Substitutions in a minibinder against a Bacteroidales single-stranded DNA-binding protein

The target, a single-stranded DNA-binding protein from Bacteroidales: MENWVNKVELRGNVGFDPKLISLEDGGSFIRFSLATNETFKNRKGELHEETVWHNIIAWNGKNIPDFSQIKKGSYLHVTGRIKSVQYQTKSGTERHTYEIIAVSIKLLDRESLE

The starting binder, 70 residues long: DELEEFLLSLVPAIDEAQEEAEELGENYVYPMEFEDSDGKPFVVYFIVNKDTGNVTVKFSSDESALKLLQ

The two are predicted to dock like this:
């Protein structure tokens, strides 16, 4: 048992058709964005909606569907872990970004899940 | 495992290659130079398909790719 937890659970819609990154002689992974929509009221009581975009990476795996089943607009339930990435831009600026490494992806029948 | 971590570290470069292919409207080959654990140089090619945005990753040396797994 680990002394740490790194777990993310998301449910939302794919923003663009996933991009396949493949090794010529090896495995592959896909990258896609997943949108989660949040509704809240501001301090004035006005209803607002915020869309949060999540960058998902999925390797082939036991709980990962065939990549061809995931398309723009697909409604997914994703569990995974956060991976931070640090890099320099061409201008020399250091940047931090985050990816979610999927452990499980499930295709859902759209919005009427309950 | 170590290869997966290396590839994940290259996601920003993959993003740049995909953007370049989109701007050019052409398939795009984006080379990057690296050194393996022995200090030998190798190149990673990101080969971007302009129509799908899919990327094929090719190493200039199979030995260099294998050393990343150590």
């Amino acid at each position: 048992m680990e002394n740490w937890v790194n777990k993310v659970e998301l449910r939302g819609n794919v923003g663009f058709d996933p991009k396949l990154i493949s090794l010529e002689d090896g495995g592959s992974f896909i990258r896609f964005s997943l949108a989660t929509n949040e509704t809240f009221k501001n301090r004035k009581g006005e209803l607002h909606e915020e869309t949060v975009w999540h960058n998902i990476i999925a390797w082939n795996g036991k709980n990962i569907p065939d990549f061809s089943q995931i398309k723009k607009g697909s409604y997914l339930h994703v569990t995974g872990r956060i991976k931070s990435v640090q890099y320099q831009t061409k201008s020399g600026t250091e940047r931090h970004t985050y990816e979610i490494i999927a452990v499980s992806i499930k295709l859902l029948d759209r919005e009427s899940l309950e | 495992d170590e290869l997966e971590e290396f590839l994940l570290s290259l996601v920003p470069a993959i993003d740049e290659a995909q953007e370049e292919a989109e701007e050019l409207g052409e398939n795009y080959v984006y080379p990057m130079e690296f050194e393996d654990s022995d200090g030998k140089p190798f190149v990673v090619y990101f080969i971007v398909n302009k129509d799908t945005g899919n990327v094929t990753v090719k190493f200039s040396s199979d030995e260099s790719a294998l050393k990343l797994l150590q």

The site has two parts. The binder's first helix lies across a target surface that includes Arg31, Trp59, Lys83 and Tyr87, while its third strand pairs, backbone to backbone, with the target stretch from Leu20 to Glu24. All structures and outcomes here are computed, so take each binding effect as a prediction.

Each candidate carries substitutions made in the parent, the best design so far.

1. How does the candidate with L7R and V55I fare against the parent? Result: It is predicted to fare worse. In the parent, binder Leu7 rests against target Leu23 and Trp59, and binder Val55 against target Ile21. The candidate cannot be placed reliably, so its contacts are unknown. A charge in a hydrophobic patch or extra bulk on the strand could be responsible.

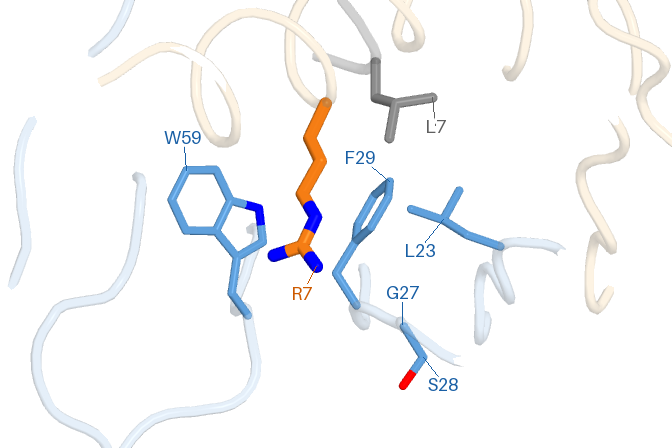
L7R near target Leu23, Phe29 and Trp59, with the old side chain gray, the new one orange and target residues blue. In every panel, a dashed line is a polar contact in that particular model; the text follows the consensus of the predictions, so the two can differ.

2. Tighter or looser binding after E5K, L8I, P12S and V57T? Result: Much looser, by prediction. No dependable binding arrangement emerges. Binder Glu5 forms a salt bridge with target Lys83, which lysine would probably repel. The other substitutions reshape or add polarity to nonpolar contacts, so the blame may be shared.

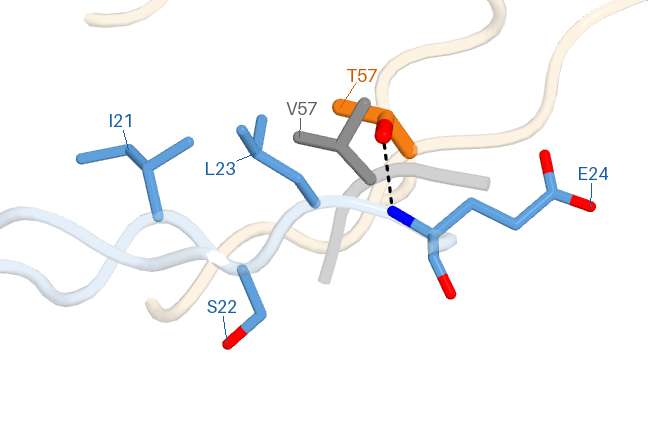
V57T beside target Ile21, Ser22, Leu23 and Glu24.

3. True or false: L3R, L7A, P12L and K58Y together strengthen binding? Result: False; predicted binding gets weaker. Alanine may be too short to replace binder Leu7 against target Trp59, and leucine may fit poorly where binder Pro12 meets target Val85 and Tyr87. The modelled complex is too uncertain to confirm either idea.

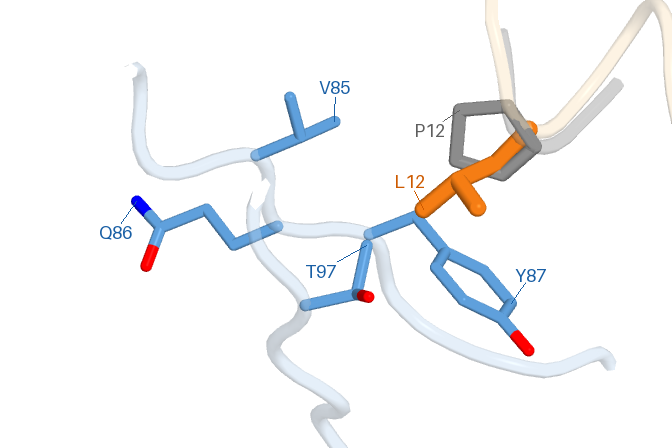
P12L near target Val85 and Tyr87.

4. Would L8M and V11A be worth keeping? Result: No, predicted binding declines. Binder Leu8 nestles among target Ile57, Trp59, Lys83 and Ile101, and binder Val11 meets target Arg31. A flexible methionine and a small alanine plausibly fill this surface less well, though their placement is unresolved.

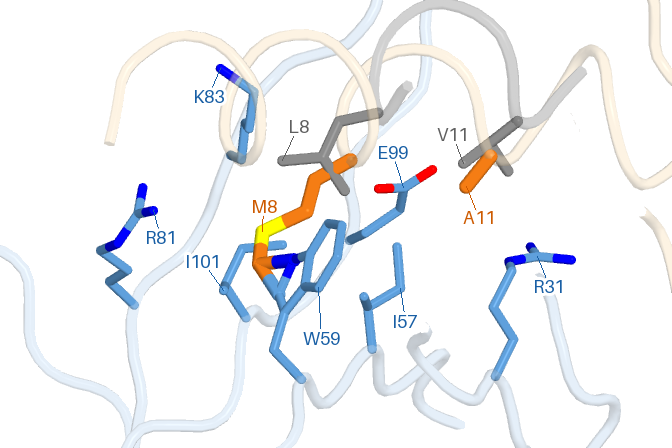
L8M and V11A among target Arg31, Ile57, Trp59, Lys83 and Ile101.

5. How does E5D compare with the parent? Result: It is predicted to fare about equally, and the parent stays. The shorter acid keeps the salt bridge to target Lys83, suggesting that either length serves. Elsewhere, binder Val55 loses its contact with target Ile21.

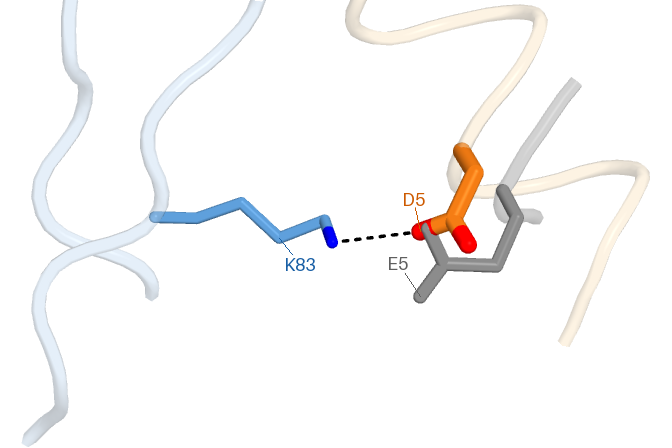
E5D beside target Lys83.

6. Do T52E, N54E and K58Y tighten or loosen binding? Result: They loosen it greatly in the prediction. The parent's Thr52 and Asn54 make hydrogen bonds with target Lys19 and Leu20, respectively, and its Lys58 lies against target Glu24. The candidate has no trustworthy fit, perhaps because both ends of the paired strand are disturbed.

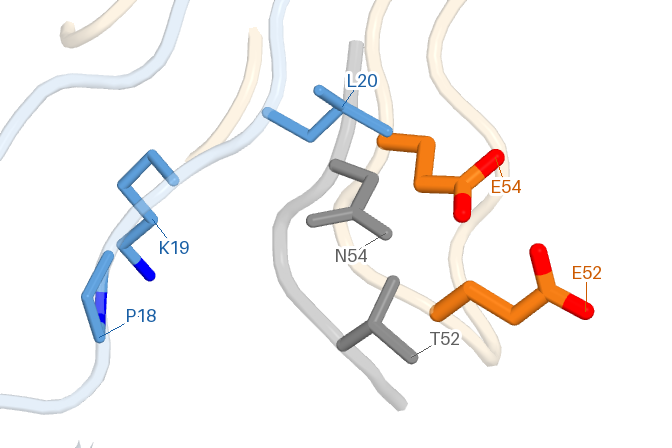
T52E and N54E near target Pro18, Lys19 and Leu20.

7. True or false: E4K, E5Q, L8K and V55Q improve binding? Result: False; computed binding is far weaker. The new contacts cannot be read with confidence. Two hydrophobic binder residues, Leu8 and Val55, become charged or polar, and the acid facing target Lys83 disappears, any of which could be costly.

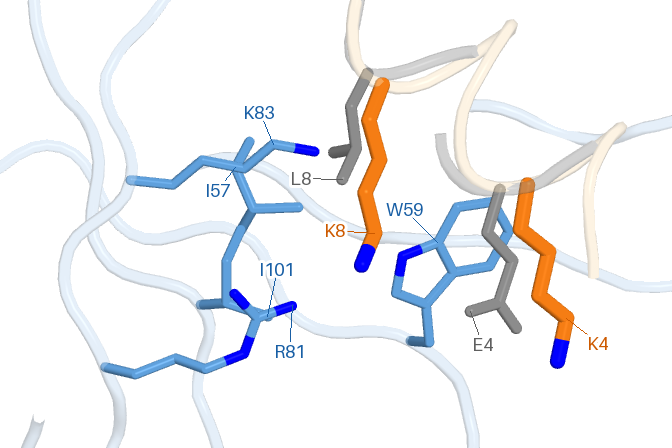
L8K and E4K near target Ile57, Trp59 and Lys83.

8. If V55L were adopted, would it help? Result: No, binding is expected to decline. Binder Val55 makes backbone hydrogen bonds with target Leu20 and Ser22 and touches target Ile21. Leucine leaves the docking uncertain. It is larger and lacks the beta branching that favors strands, but since branched isoleucine also appears in a losing candidate, size may be the common problem.

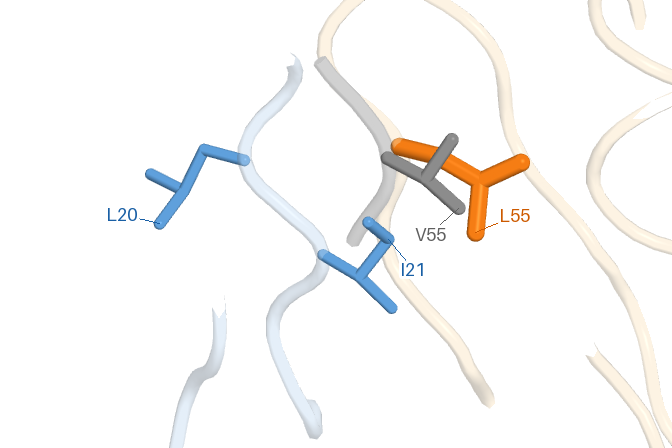
V55L beside target Leu20 and Ile21.

9. How does the candidate with L8R, P12R, E16A and F59Y fare? Result: Far worse, by prediction, with no settled position on the target. Binder Glu16 and Phe59 only graze the target in the parent. Suspicion therefore falls on the arginines, which replace nonpolar contacts and bring positive charge toward target Lys83, although neither is tested alone.

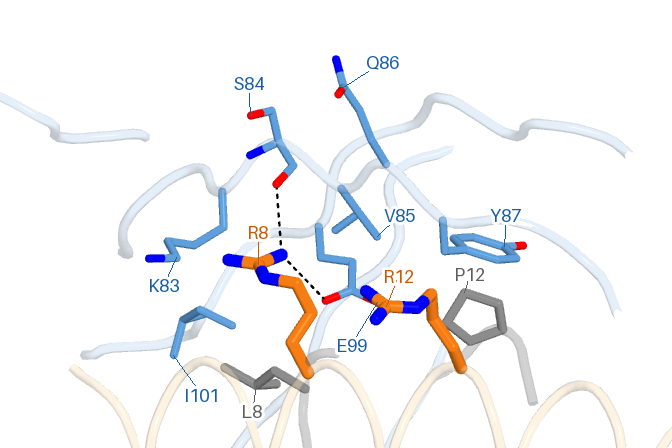
L8R and P12R near target Lys83, Val85 and Tyr87.

10. Tighter or looser after N54M? Result: Looser, as modelled. Binder Asn54 lies against target Leu20 and hydrogen-bonds to its backbone. Methionine has no amide to offer, a likely explanation, though no reliable structure of the complex supports it.

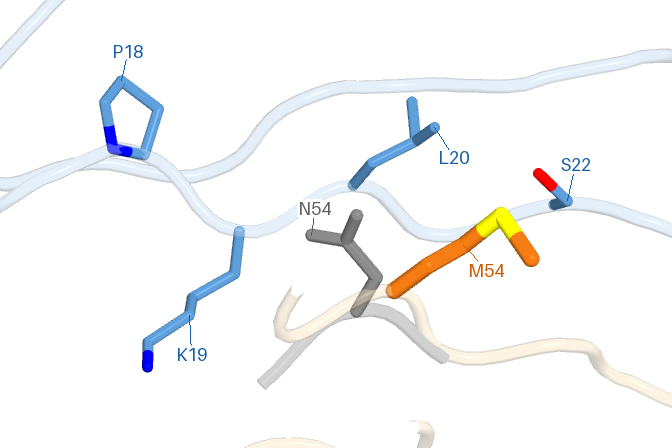
N54M near target Pro18, Lys19, Leu20 and Ser22.

11. True or false: D15Q, T56Y and V57R strengthen binding? Result: False; predicted binding weakens sharply. Glutamine cannot keep binder Asp15's salt bridge to target Arg31, and arginine puts a long, charged chain where binder Val57 meets target Leu23. Both are plausible causes, but how this candidate would sit is unclear.

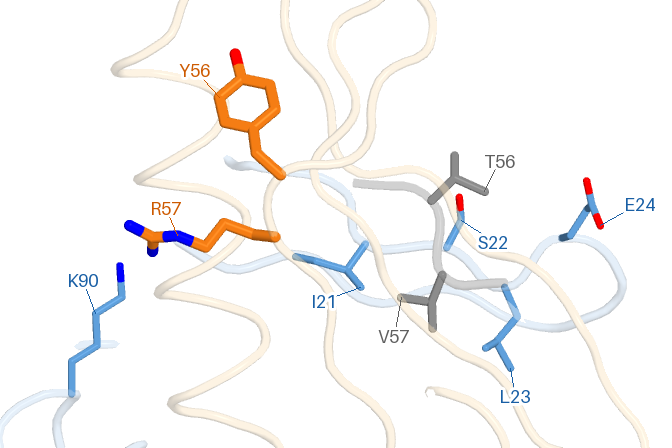
V57R and T56Y, overlaid on the parent's pose, near target Ile21, Ser22, Leu23 and Glu24.

12. Are G53A, K58S and F59M worth adopting? Result: No, computed binding declines. Serine probably gives up binder Lys58's contact with target Glu24, while binder Gly53 and Phe59 make only glancing contacts. Without a well-defined complex, the cause stays open.

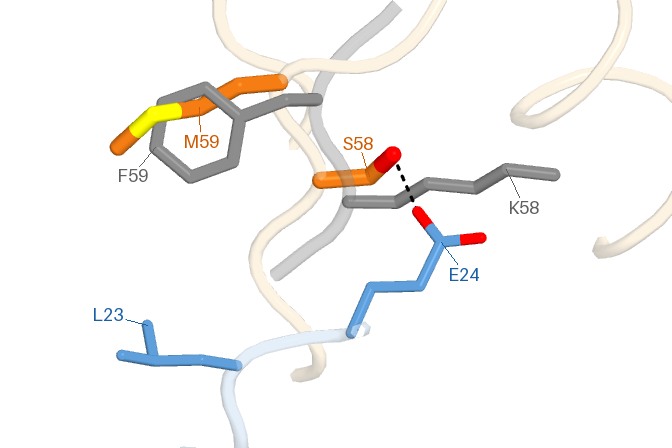
K58S and F59M beside target Leu23 and Glu24.

13. How does T56I fare against the parent? Result: It is predicted to fare better and becomes the new parent. Binder Thr56 brushes target Ser22 and Glu24, and isoleucine brushes only Ser22, so the contacts do not explain the gain. Isoleucine's preference for strands may steady the pairing.

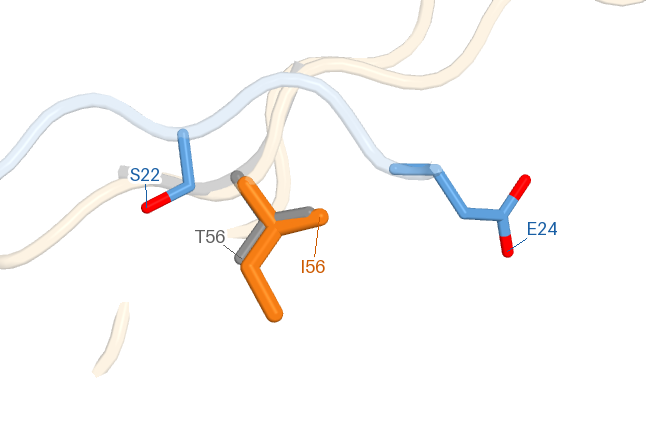
T56I beside target Ser22 and Glu24.

14. Tighter or looser binding after E19R and V57I? Result: Tighter, by prediction, and both carry forward. Binder Ile57 keeps valine's backbone bonds to target Ser22 and Glu24 and its contact with target Leu23, and now also reaches target Ile21. That added hydrophobic contact may explain the gain. Binder position 19 has no lasting contact before or after, but the two effects are not separated.

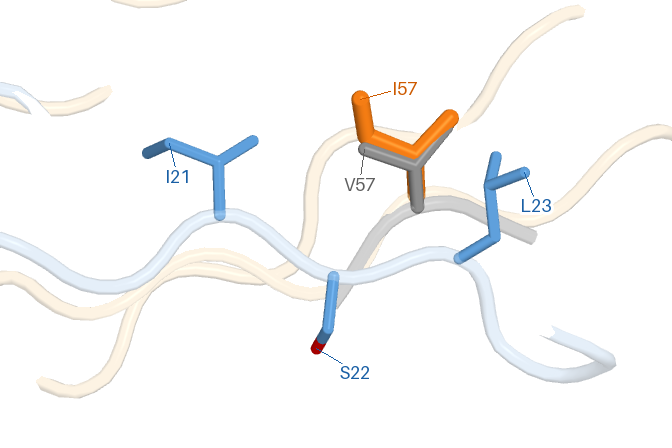
V57I beside target Ile21, Ser22 and Leu23.

15. True or false: E4R, Y30L and K58R strengthen binding? Result: True, predicted binding improves, and all three join the parent. Binder Arg58 keeps lysine's contact with target Glu24 and adds a salt bridge. Binder Arg4, like the glutamate before it, lies on target Trp59, whose aromatic ring may favor a cation. Either could contribute, while Y30L removes only a faint touch on target Lys90. Elsewhere, binder Leu8 regains contact with target Trp59, and binder Leu7 leaves target Leu23.

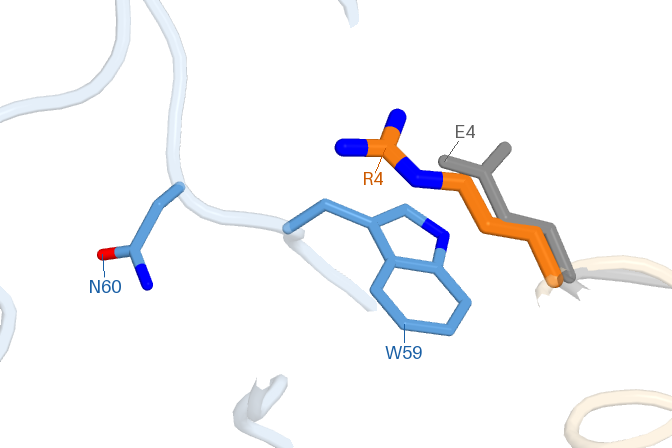
E4R near target Trp59 and Asn60.

16. Would E5D, V11L, E20K and V44I be worth keeping? Result: Yes, modelled binding improves, and all four are kept. Binder Val11 only skims the target in this parent, whereas the longer leucine presses against target Phe29, Arg31 and Glu99, a plausible but unisolated source of the gain. Binder Asp5 preserves the bridge to target Lys83, and binder positions 20 and 44 make no persistent contact. Binder Leu8 trades target Ile101 for Val85, which binder Pro12 releases.

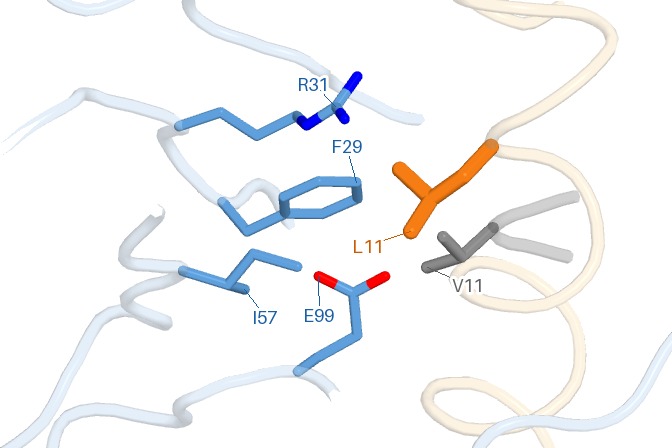
V11L among target Phe29, Arg31, Ile57 and Glu99.

17. How does the candidate with R4V, I57V and F59L compare? Result: It is predicted to fare worse, so the parent stands. Binder Val4 still touches target Trp59, but binder Val57 no longer reaches target Ile21, and binder Leu59 loses phenylalanine's contact with target Leu23. Binder Leu7 recovers target Leu23, while binder Leu8 loses target Ile57 and Trp59. Together, the smaller side chains seem to cover the site less well.

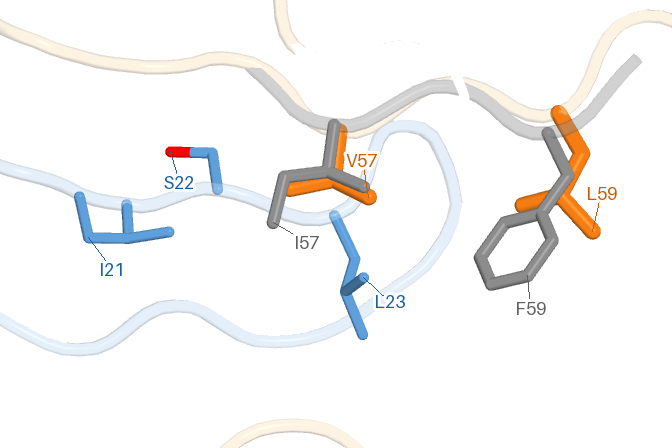
I57V and F59L beside target Ile21, Ser22 and Leu23.

The best design is candidate 16, predicted to bind far better than the start. It carries E4R, E5D, V11L, E19R, E20K, Y30L, V44I, T56I, V57I and K58R.

Its sequence: DELRDFLLSLLPAIDEAQRKAEELGENYVLPMEFEDSDGKPFVIYFIVNKDTGNVIIRFSSDESALKLLQ

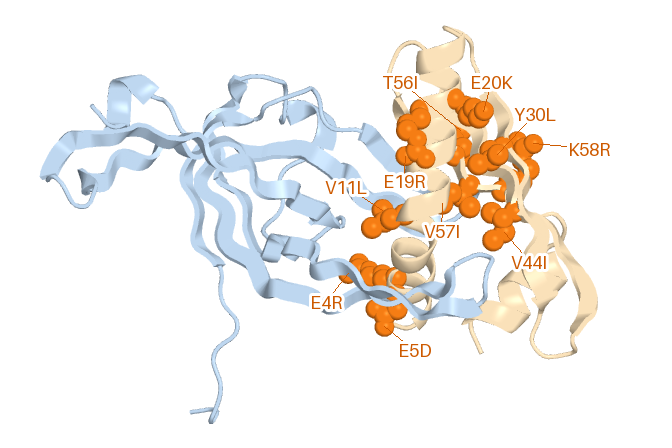
The final complex, with the target pale blue, the binder pale orange and side chains that differ from the start as orange spheres.

What, then, does this target want? On the binder's helix, the predictions favor a nonpolar face: Leu7 and Leu8 on target Trp59, Leu11 reaching target Phe29, Pro12 on target Tyr87 and Ile14 on target Ile21. Around that face, they favor acids at binder positions 5 and 15 for target Lys83 and Arg31, and accommodate arginine at position 4 against target Trp59.

On the binder's strand, they favor intact backbone pairing, a hydrogen-bonding Asn54, a compact Val55 and isoleucines at 56 and 57, followed by Arg58 for target Glu24 and Phe59 for target Leu23. They disfavor methionine at binder position 54 and leucine at 55. Less directly, because these substitutions come in groups, they warn against putting charge at binder positions 7, 8, 12 or 57 and against shrinking the side chains that cover the target's hydrophobic surface.